Researcher: The target is a bacterial transcription regulator, a PadR N-terminal domain-containing protein.

Target sequence: MADNKTPDYTTEQYWSSLANQSLIRFFILKALKDKDLHGYLLIEEVSQLSGEFCKPSESTLYPALNQMLKAGLIQKTASEVKTRKTYRITAEGKIAFKAAAKVWNEVIPKIQRSAIL

Starting minibinder: GPSMYELARELVRRGMPIEAAHVVFDYGFLLYQYESGSPEERRRIEAEIEEGKRNVREVIRAS

The predicted pose of the binder on its target:
């Protein structure tokens, strides 16, 4: 869909979408850190880990998965069932996870302190 | 219309085996890659698209 609409910056929906885009790749790496998962179960794990904040949709999950595959942070693995696509974190993905975790550990407390209504 | 991810979730909600959701999810991702890919990428995955389409039809017929 070609979208010519200007975002409505005054909505929670806009800011949630932006935050989700920033966080979903981190939660994908977290979900795959210790286990291989099929894509559907990966979505469920991302949703659970994020407390439902990163509620995957086609517009957020598939682009993130594709970007991370192309960047070499995750890879597809052959399962016993050749028609099933499972994902595994790579060595580069583990490095990326650690870097992202450090950034979030630093930034999140600062955001919490600033989010006073 | 509903997305392939939404269909996968609905199949699970209706009590279908998780493999049905896997089949539908994979097809949706193939469609995304096809739409977003170069002409060369599209050619590479055309056979997978056709296989995925058949697999989804089978799952839906079984539901």
């Amino acid at each position: 869909m070609a979208d010519n609409k200007t975002p409505d910056y005054t909505t929670e929906q806009y800011w949630s979408s932006l935050a989700n885009q920033s966080l979903i790749r981190f939660f994908i790496l977290k979900a795959l850190k210790d286990k291989d998962l099929h894509g559907y179960l990966l979505i469920e794990e991302v949703s659970q880990l994020s407390g439902e904040f990163c509620k995957p949709s086609e517009s957020t999950l598939y682009p993130a998965l594709n970007q991370m595959l192309k960047a070499g942070l995750i890879q597809k693995t052959a399962s016993e069932v050749k028609t099933r696509k499972t994902y595994r974190i790579t060595a580069e993905g583990k490095i990326a996870f650690k870097a992202a975790a450090k950034v979030w550990n630093e930034v999140i407390p600062k955001i919490q302190r600033s989010a006073i209504l | 219309g509903p997305s392939m991810y939404e269909l996968a979730r609905e199949l699970v909600r209706r009590g279908m085996p998780i493999e049905a959701a896997h089949v539908v999810f994979d097809y949706g991702f193939l469609l995304y890659q096809y739409e977003s890919g170069s002409p060369e990428e599209r050619r590479r995955i055309e056979a997978e698209i056709e296989e995925g389409k058949r697999n989804v039809r089978e799952v839906i017929r079984a539901s």

Modeller: All structures and binding outcomes here are computed predictions, not measurements.

Researcher: What does F to K at position 29, in the binder's second helix, do?

Modeller: Predicted binding is far weaker. F29 lies against the target's Y62, L65, N66 and L69, whereas the lysine mutant cannot be placed reliably. This largely hydrophobic patch probably suits a ring better than a charge.

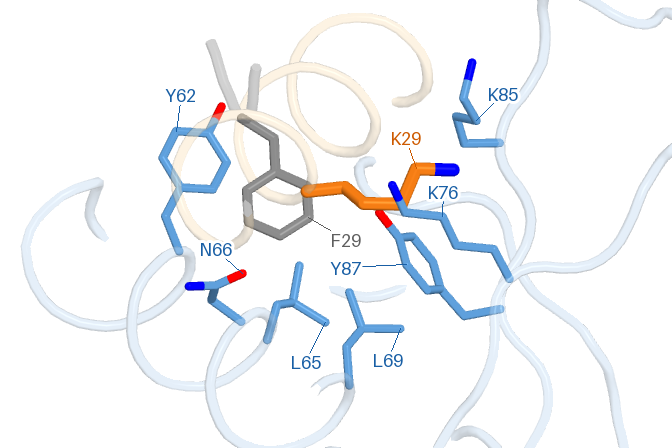
F to K at position 29, overlaid on the parent's pose near target Y62, L65, N66 and L69, with the old side chain gray, the new orange and target residues blue. Only one of the repeated predictions is pictured each time, with dashes for its possible hydrogen bonds; the text goes by what most predictions agree on, which may be fewer bonds.

Researcher: And E to D at position 19, in the same helix?

Modeller: The modelled interface improves, and this mutant becomes the parent. Aspartate keeps glutamate's salt bridge to target R84, though not its packing there. The shorter acid may seat the binder differently: its Y5 gains contacts with target P56, S57 and E58, while its S3 and M4 release E58.

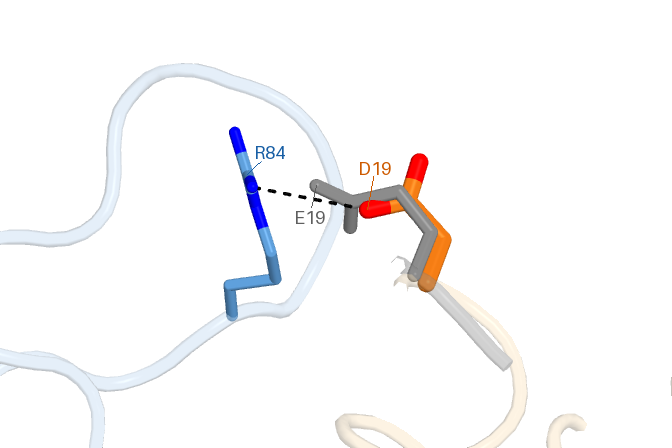
E to D at position 19, beside target R84.

Researcher: What about Y to F at position 32, further along that helix?

Modeller: Predicted binding is stronger, so the change is kept. Both rings rest on target Y62, P63 and N66. The hydroxyl seems dispensable, but the contacts don't explain the gain.

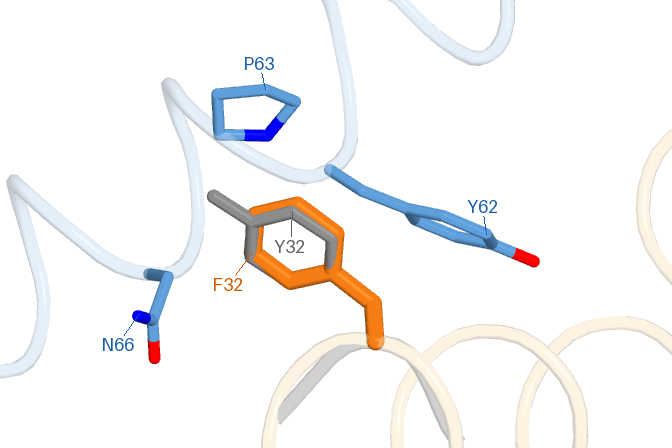
Y to F at position 32, with target Y62, P63 and N66.

Researcher: How does Y to R at position 5, in the first helix, fare?

Modeller: The modelled interface deteriorates sharply. Y5 touches target I43, S57, E58, L61 and Y62 and hydrogen-bonds to the P56 backbone. Arginine finds no lasting partner, suggesting that a flexible, charged chain cannot replace the ring's packing.

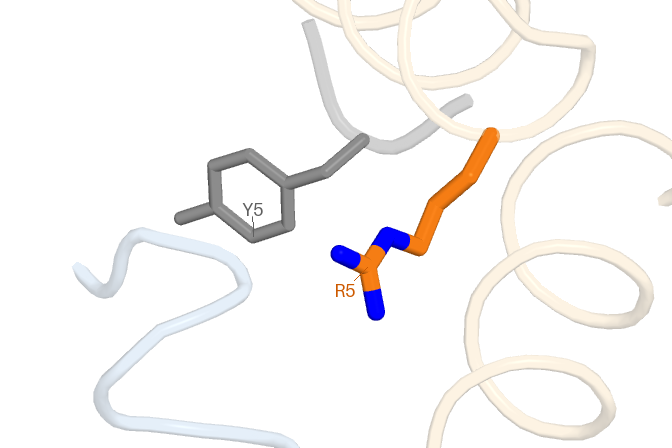
Y to R at position 5, with the parent overlaid on the new pose and no target residue near enough to draw.

Researcher: And I to E at position 18, in the second helix?

Modeller: Binding is predicted to be much weaker. Isoleucine leans on target Y40, while glutamate only grazes target L41. Losing nonpolar cover for that ring is a plausible cause.

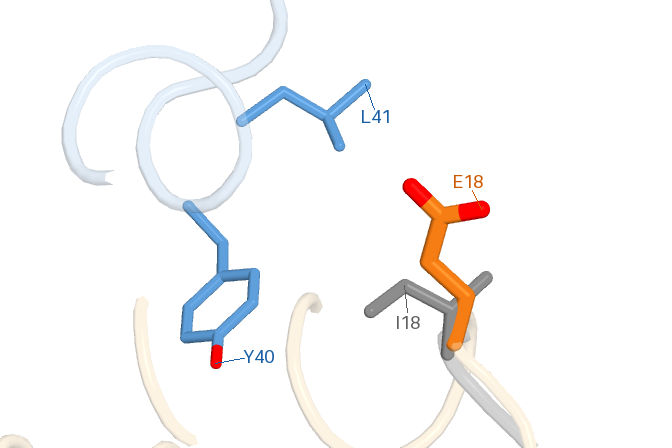
I to E at position 18, near target Y40 and L41.

Researcher: What happens with F to E at position 25, midway along that helix?

Modeller: Predicted binding is weaker. F25 nestles among target G39, Y40, I43, L61, Y62 and L65. Glutamate still reaches Y40 and I43 and hydrogen-bonds to Y62, but that apparently doesn't repay the lost hydrophobic packing.

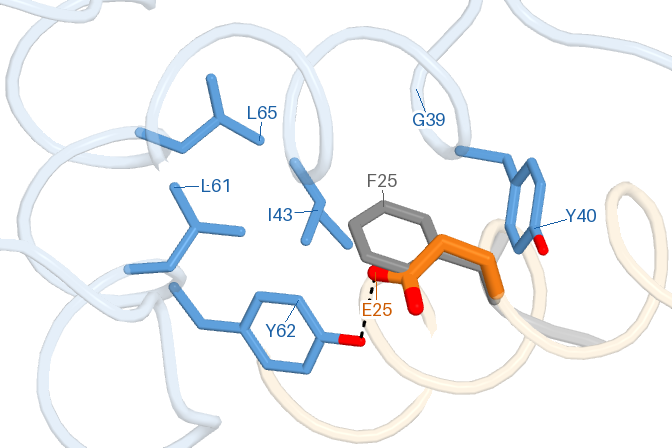
F to E at position 25, among target Y40, I43, L61, Y62 and L65.

Researcher: Suppose Y to N at position 5 comes with F to W at position 25?

Modeller: The modelled interface deteriorates greatly. Asparagine contacts target I43 and E58 but gives up P56, S57, L61 and Y62. Tryptophan adds target H38 and Y87 but lacks the backbone hydrogen bond to Y62, and binder D26 loses its bond to target K85. Neither change can be blamed separately.

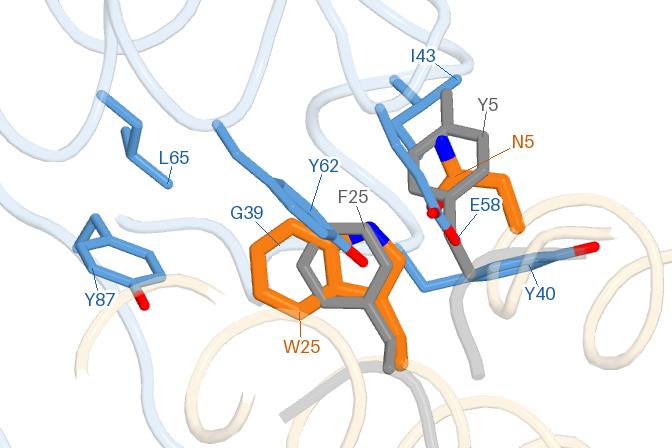
Y to N at position 5 and F to W at position 25, with target Y40, I43, E58, Y62 and Y87.

Researcher: What of E to Q at position 41, in the third helix?

Modeller: Far weaker binding is predicted. E41 forms a salt bridge with target K70, whereas glutamine holds no steady contact. Since the side chains are similar in size, the missing charge is the likely reason.

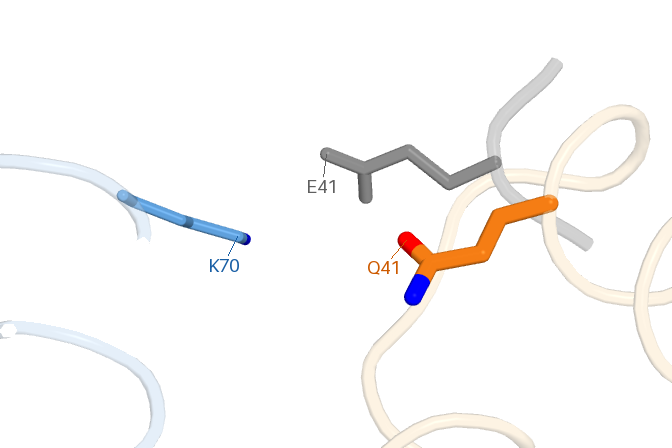
E to Q at position 41, beside target K70.

Researcher: And A to E at position 8, back in the first helix?

Modeller: The modelled interface deteriorates severely. Alanine fits against target Y40; glutamate merely brushes Y40 and Y62. Binder S3 and Y5 also lose hydrogen bonds to the target, so the larger, charged side chain may unsettle this helix.

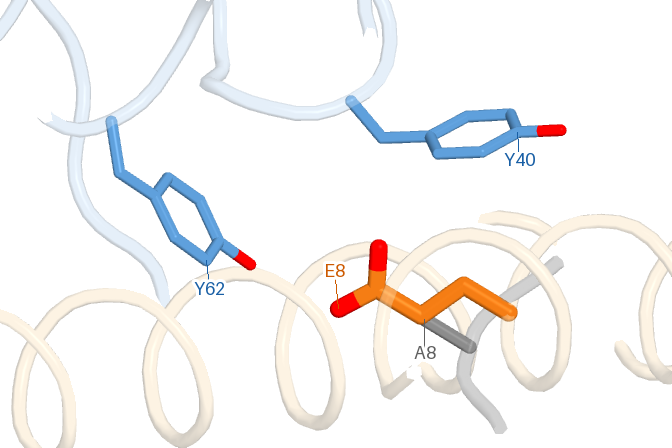
A to E at position 8, near target Y40 and Y62.

Researcher: What does V do instead of K, as F to V at position 29?

Modeller: Predicted binding is much weaker than the parent's. Valine retains packing against target Y62 but loses L65, N66 and L69. Being hydrophobic seems insufficient without the ring's reach.

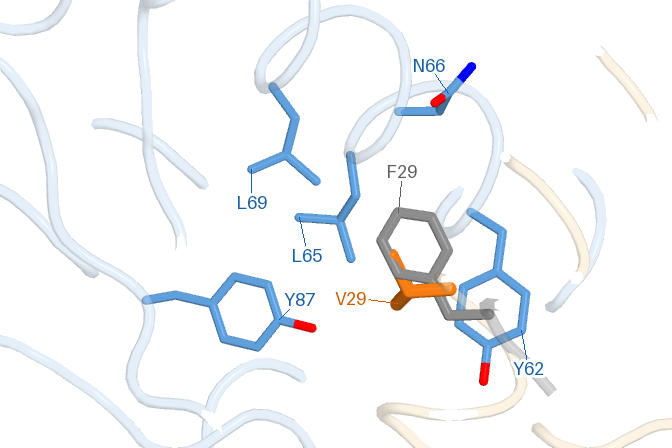
F to V at position 29, with target Y62, L65, N66 and L69.

Researcher: And F to Y at position 29?

Modeller: The modelled interface deteriorates. Tyrosine preserves phenylalanine's contacts and adds hydrogen bonds to target N66, but binder S3 and Y5 lose theirs to target E58 and P56. Accommodating the hydroxyl may cost more than it returns.

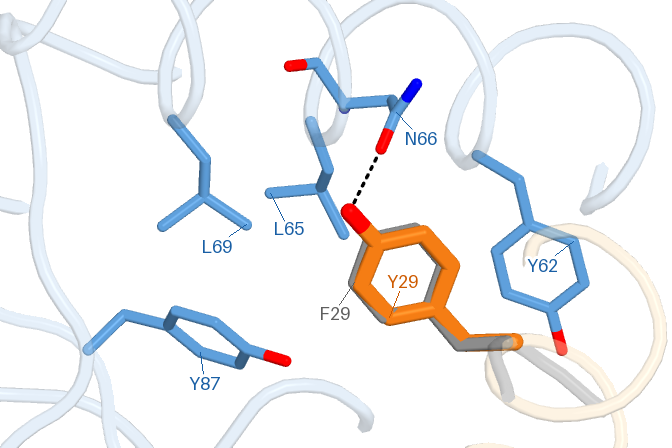
F to Y at position 29, with target Y62, L65, N66 and L69.

Researcher: How about D to Q at position 19?

Modeller: Predicted binding becomes far weaker. Aspartate pairs with target R84, while the neutral amide leaves the binder without a dependable placement. Glutamate also forms that salt bridge, so negative charge appears to matter here.

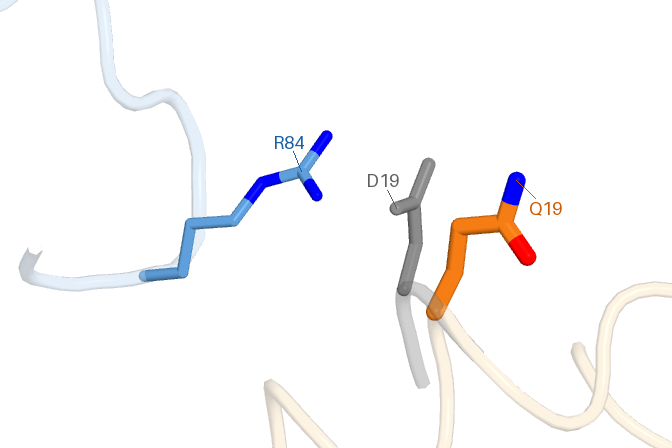
D to Q at position 19, beside target R84.

Researcher: What about G to R at position 28, in the second helix, together with V to A at position 59, in the third?

Modeller: The modelled interface improves, and both changes enter the parent. Glycine only skims target Y62; arginine lies against it and forms a salt bridge with target E58. Alanine lightly touches target T83, where valine has no stable contact, and binder N55 gains a hydrogen bond to the target's K82 backbone, although some first-helix contacts disappear. Arginine is a plausible contributor, but no mutant separates the changes.

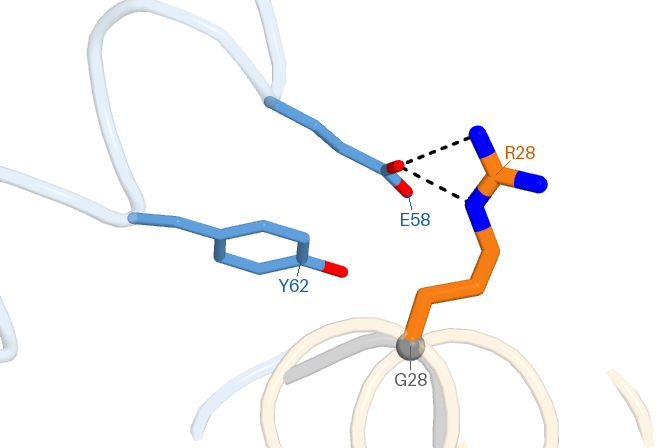
G to R at position 28, with target E58 and Y62.

Researcher: And V to S at position 23, in the second helix?

Modeller: Much weaker binding is expected. Either residue hardly reaches target T83, so direct contacts don't explain it. The binder shifts and its N55 leaves target K82; perhaps valine supports the binder's own fold.

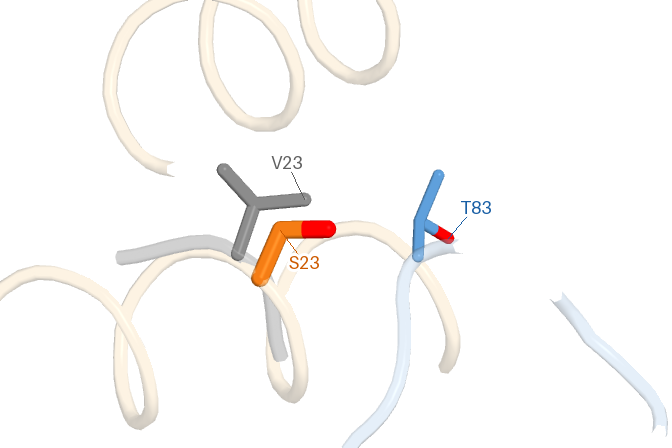
V to S at position 23, near target T83.

Researcher: What follows from D to T at position 26, a turn further on?

Modeller: Predicted binding is far weaker. D26 rests against target K85 and hydrogen-bonds to its backbone, while the threonine mutant yields no trustworthy arrangement. A branched, neutral side chain probably cannot reproduce the carboxylate's geometry.

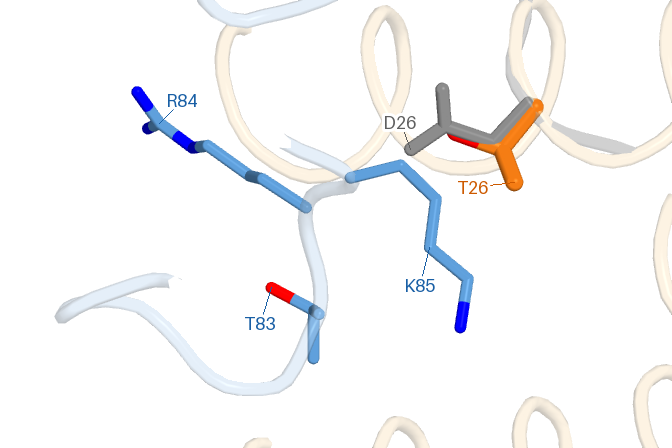
D to T at position 26, overlaid on the parent's pose near target T83, R84 and K85.

Researcher: And F to H at position 32?

Modeller: Predicted binding is essentially unchanged, and the parent keeps phenylalanine. Histidine holds target Y62 and P63 but drops N66, suggesting that this ring's contact with N66 is not essential.

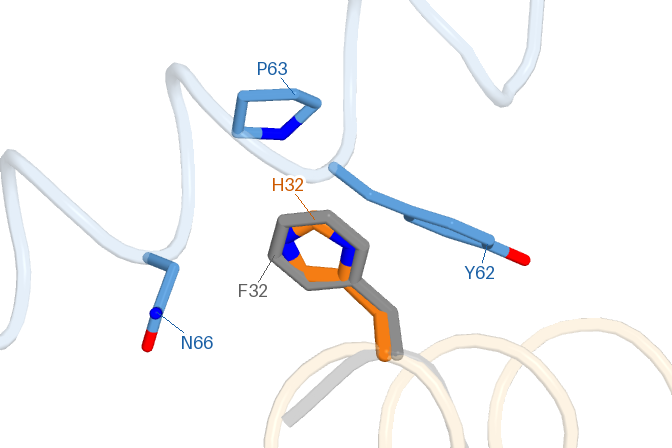
F to H at position 32, with target Y62, P63 and N66.

Researcher: Which design is best overall?

Modeller: The one combining E to D at position 19, G to R at position 28, Y to F at position 32 and V to A at position 59. Its interface is confidently modelled, and predicted binding is far stronger than at the start.

Final sequence: GPSMYELARELVRRGMPIDAAHVVFDYRFLLFQYESGSPEERRRIEAEIEEGKRNVREAIRAS

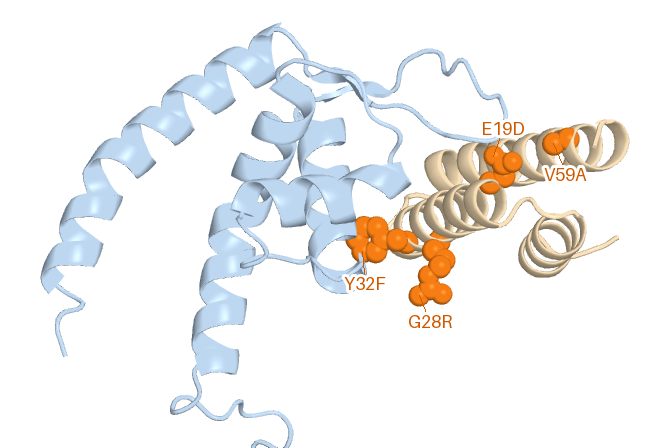
The final complex, with the target pale blue, the binder pale orange and side chains that differ from the start as orange spheres.

Researcher: So what does this target want from a binder?

Modeller: The predictions favor an interface carried by the second helix. Phenylalanines at 25 and 29 cover the hydrophobic surface around target Y40, Y62 and L65, with phenylalanine or histidine at 32. Around them, the favored polar residues are aspartate at 19 for target R84, aspartate at 26 for the target's K85 backbone, and arginine at 28 for target E58, though that arginine is seen only alongside alanine at 59.

They also favor keeping binder Y5, A8, I18, V23 and E41, even though none is a steady contact in the final model. The changes to avoid are putting charges at nonpolar packing sites, neutralizing the acids at 19, 26 or 41, and shrinking F29 or giving it a hydroxyl.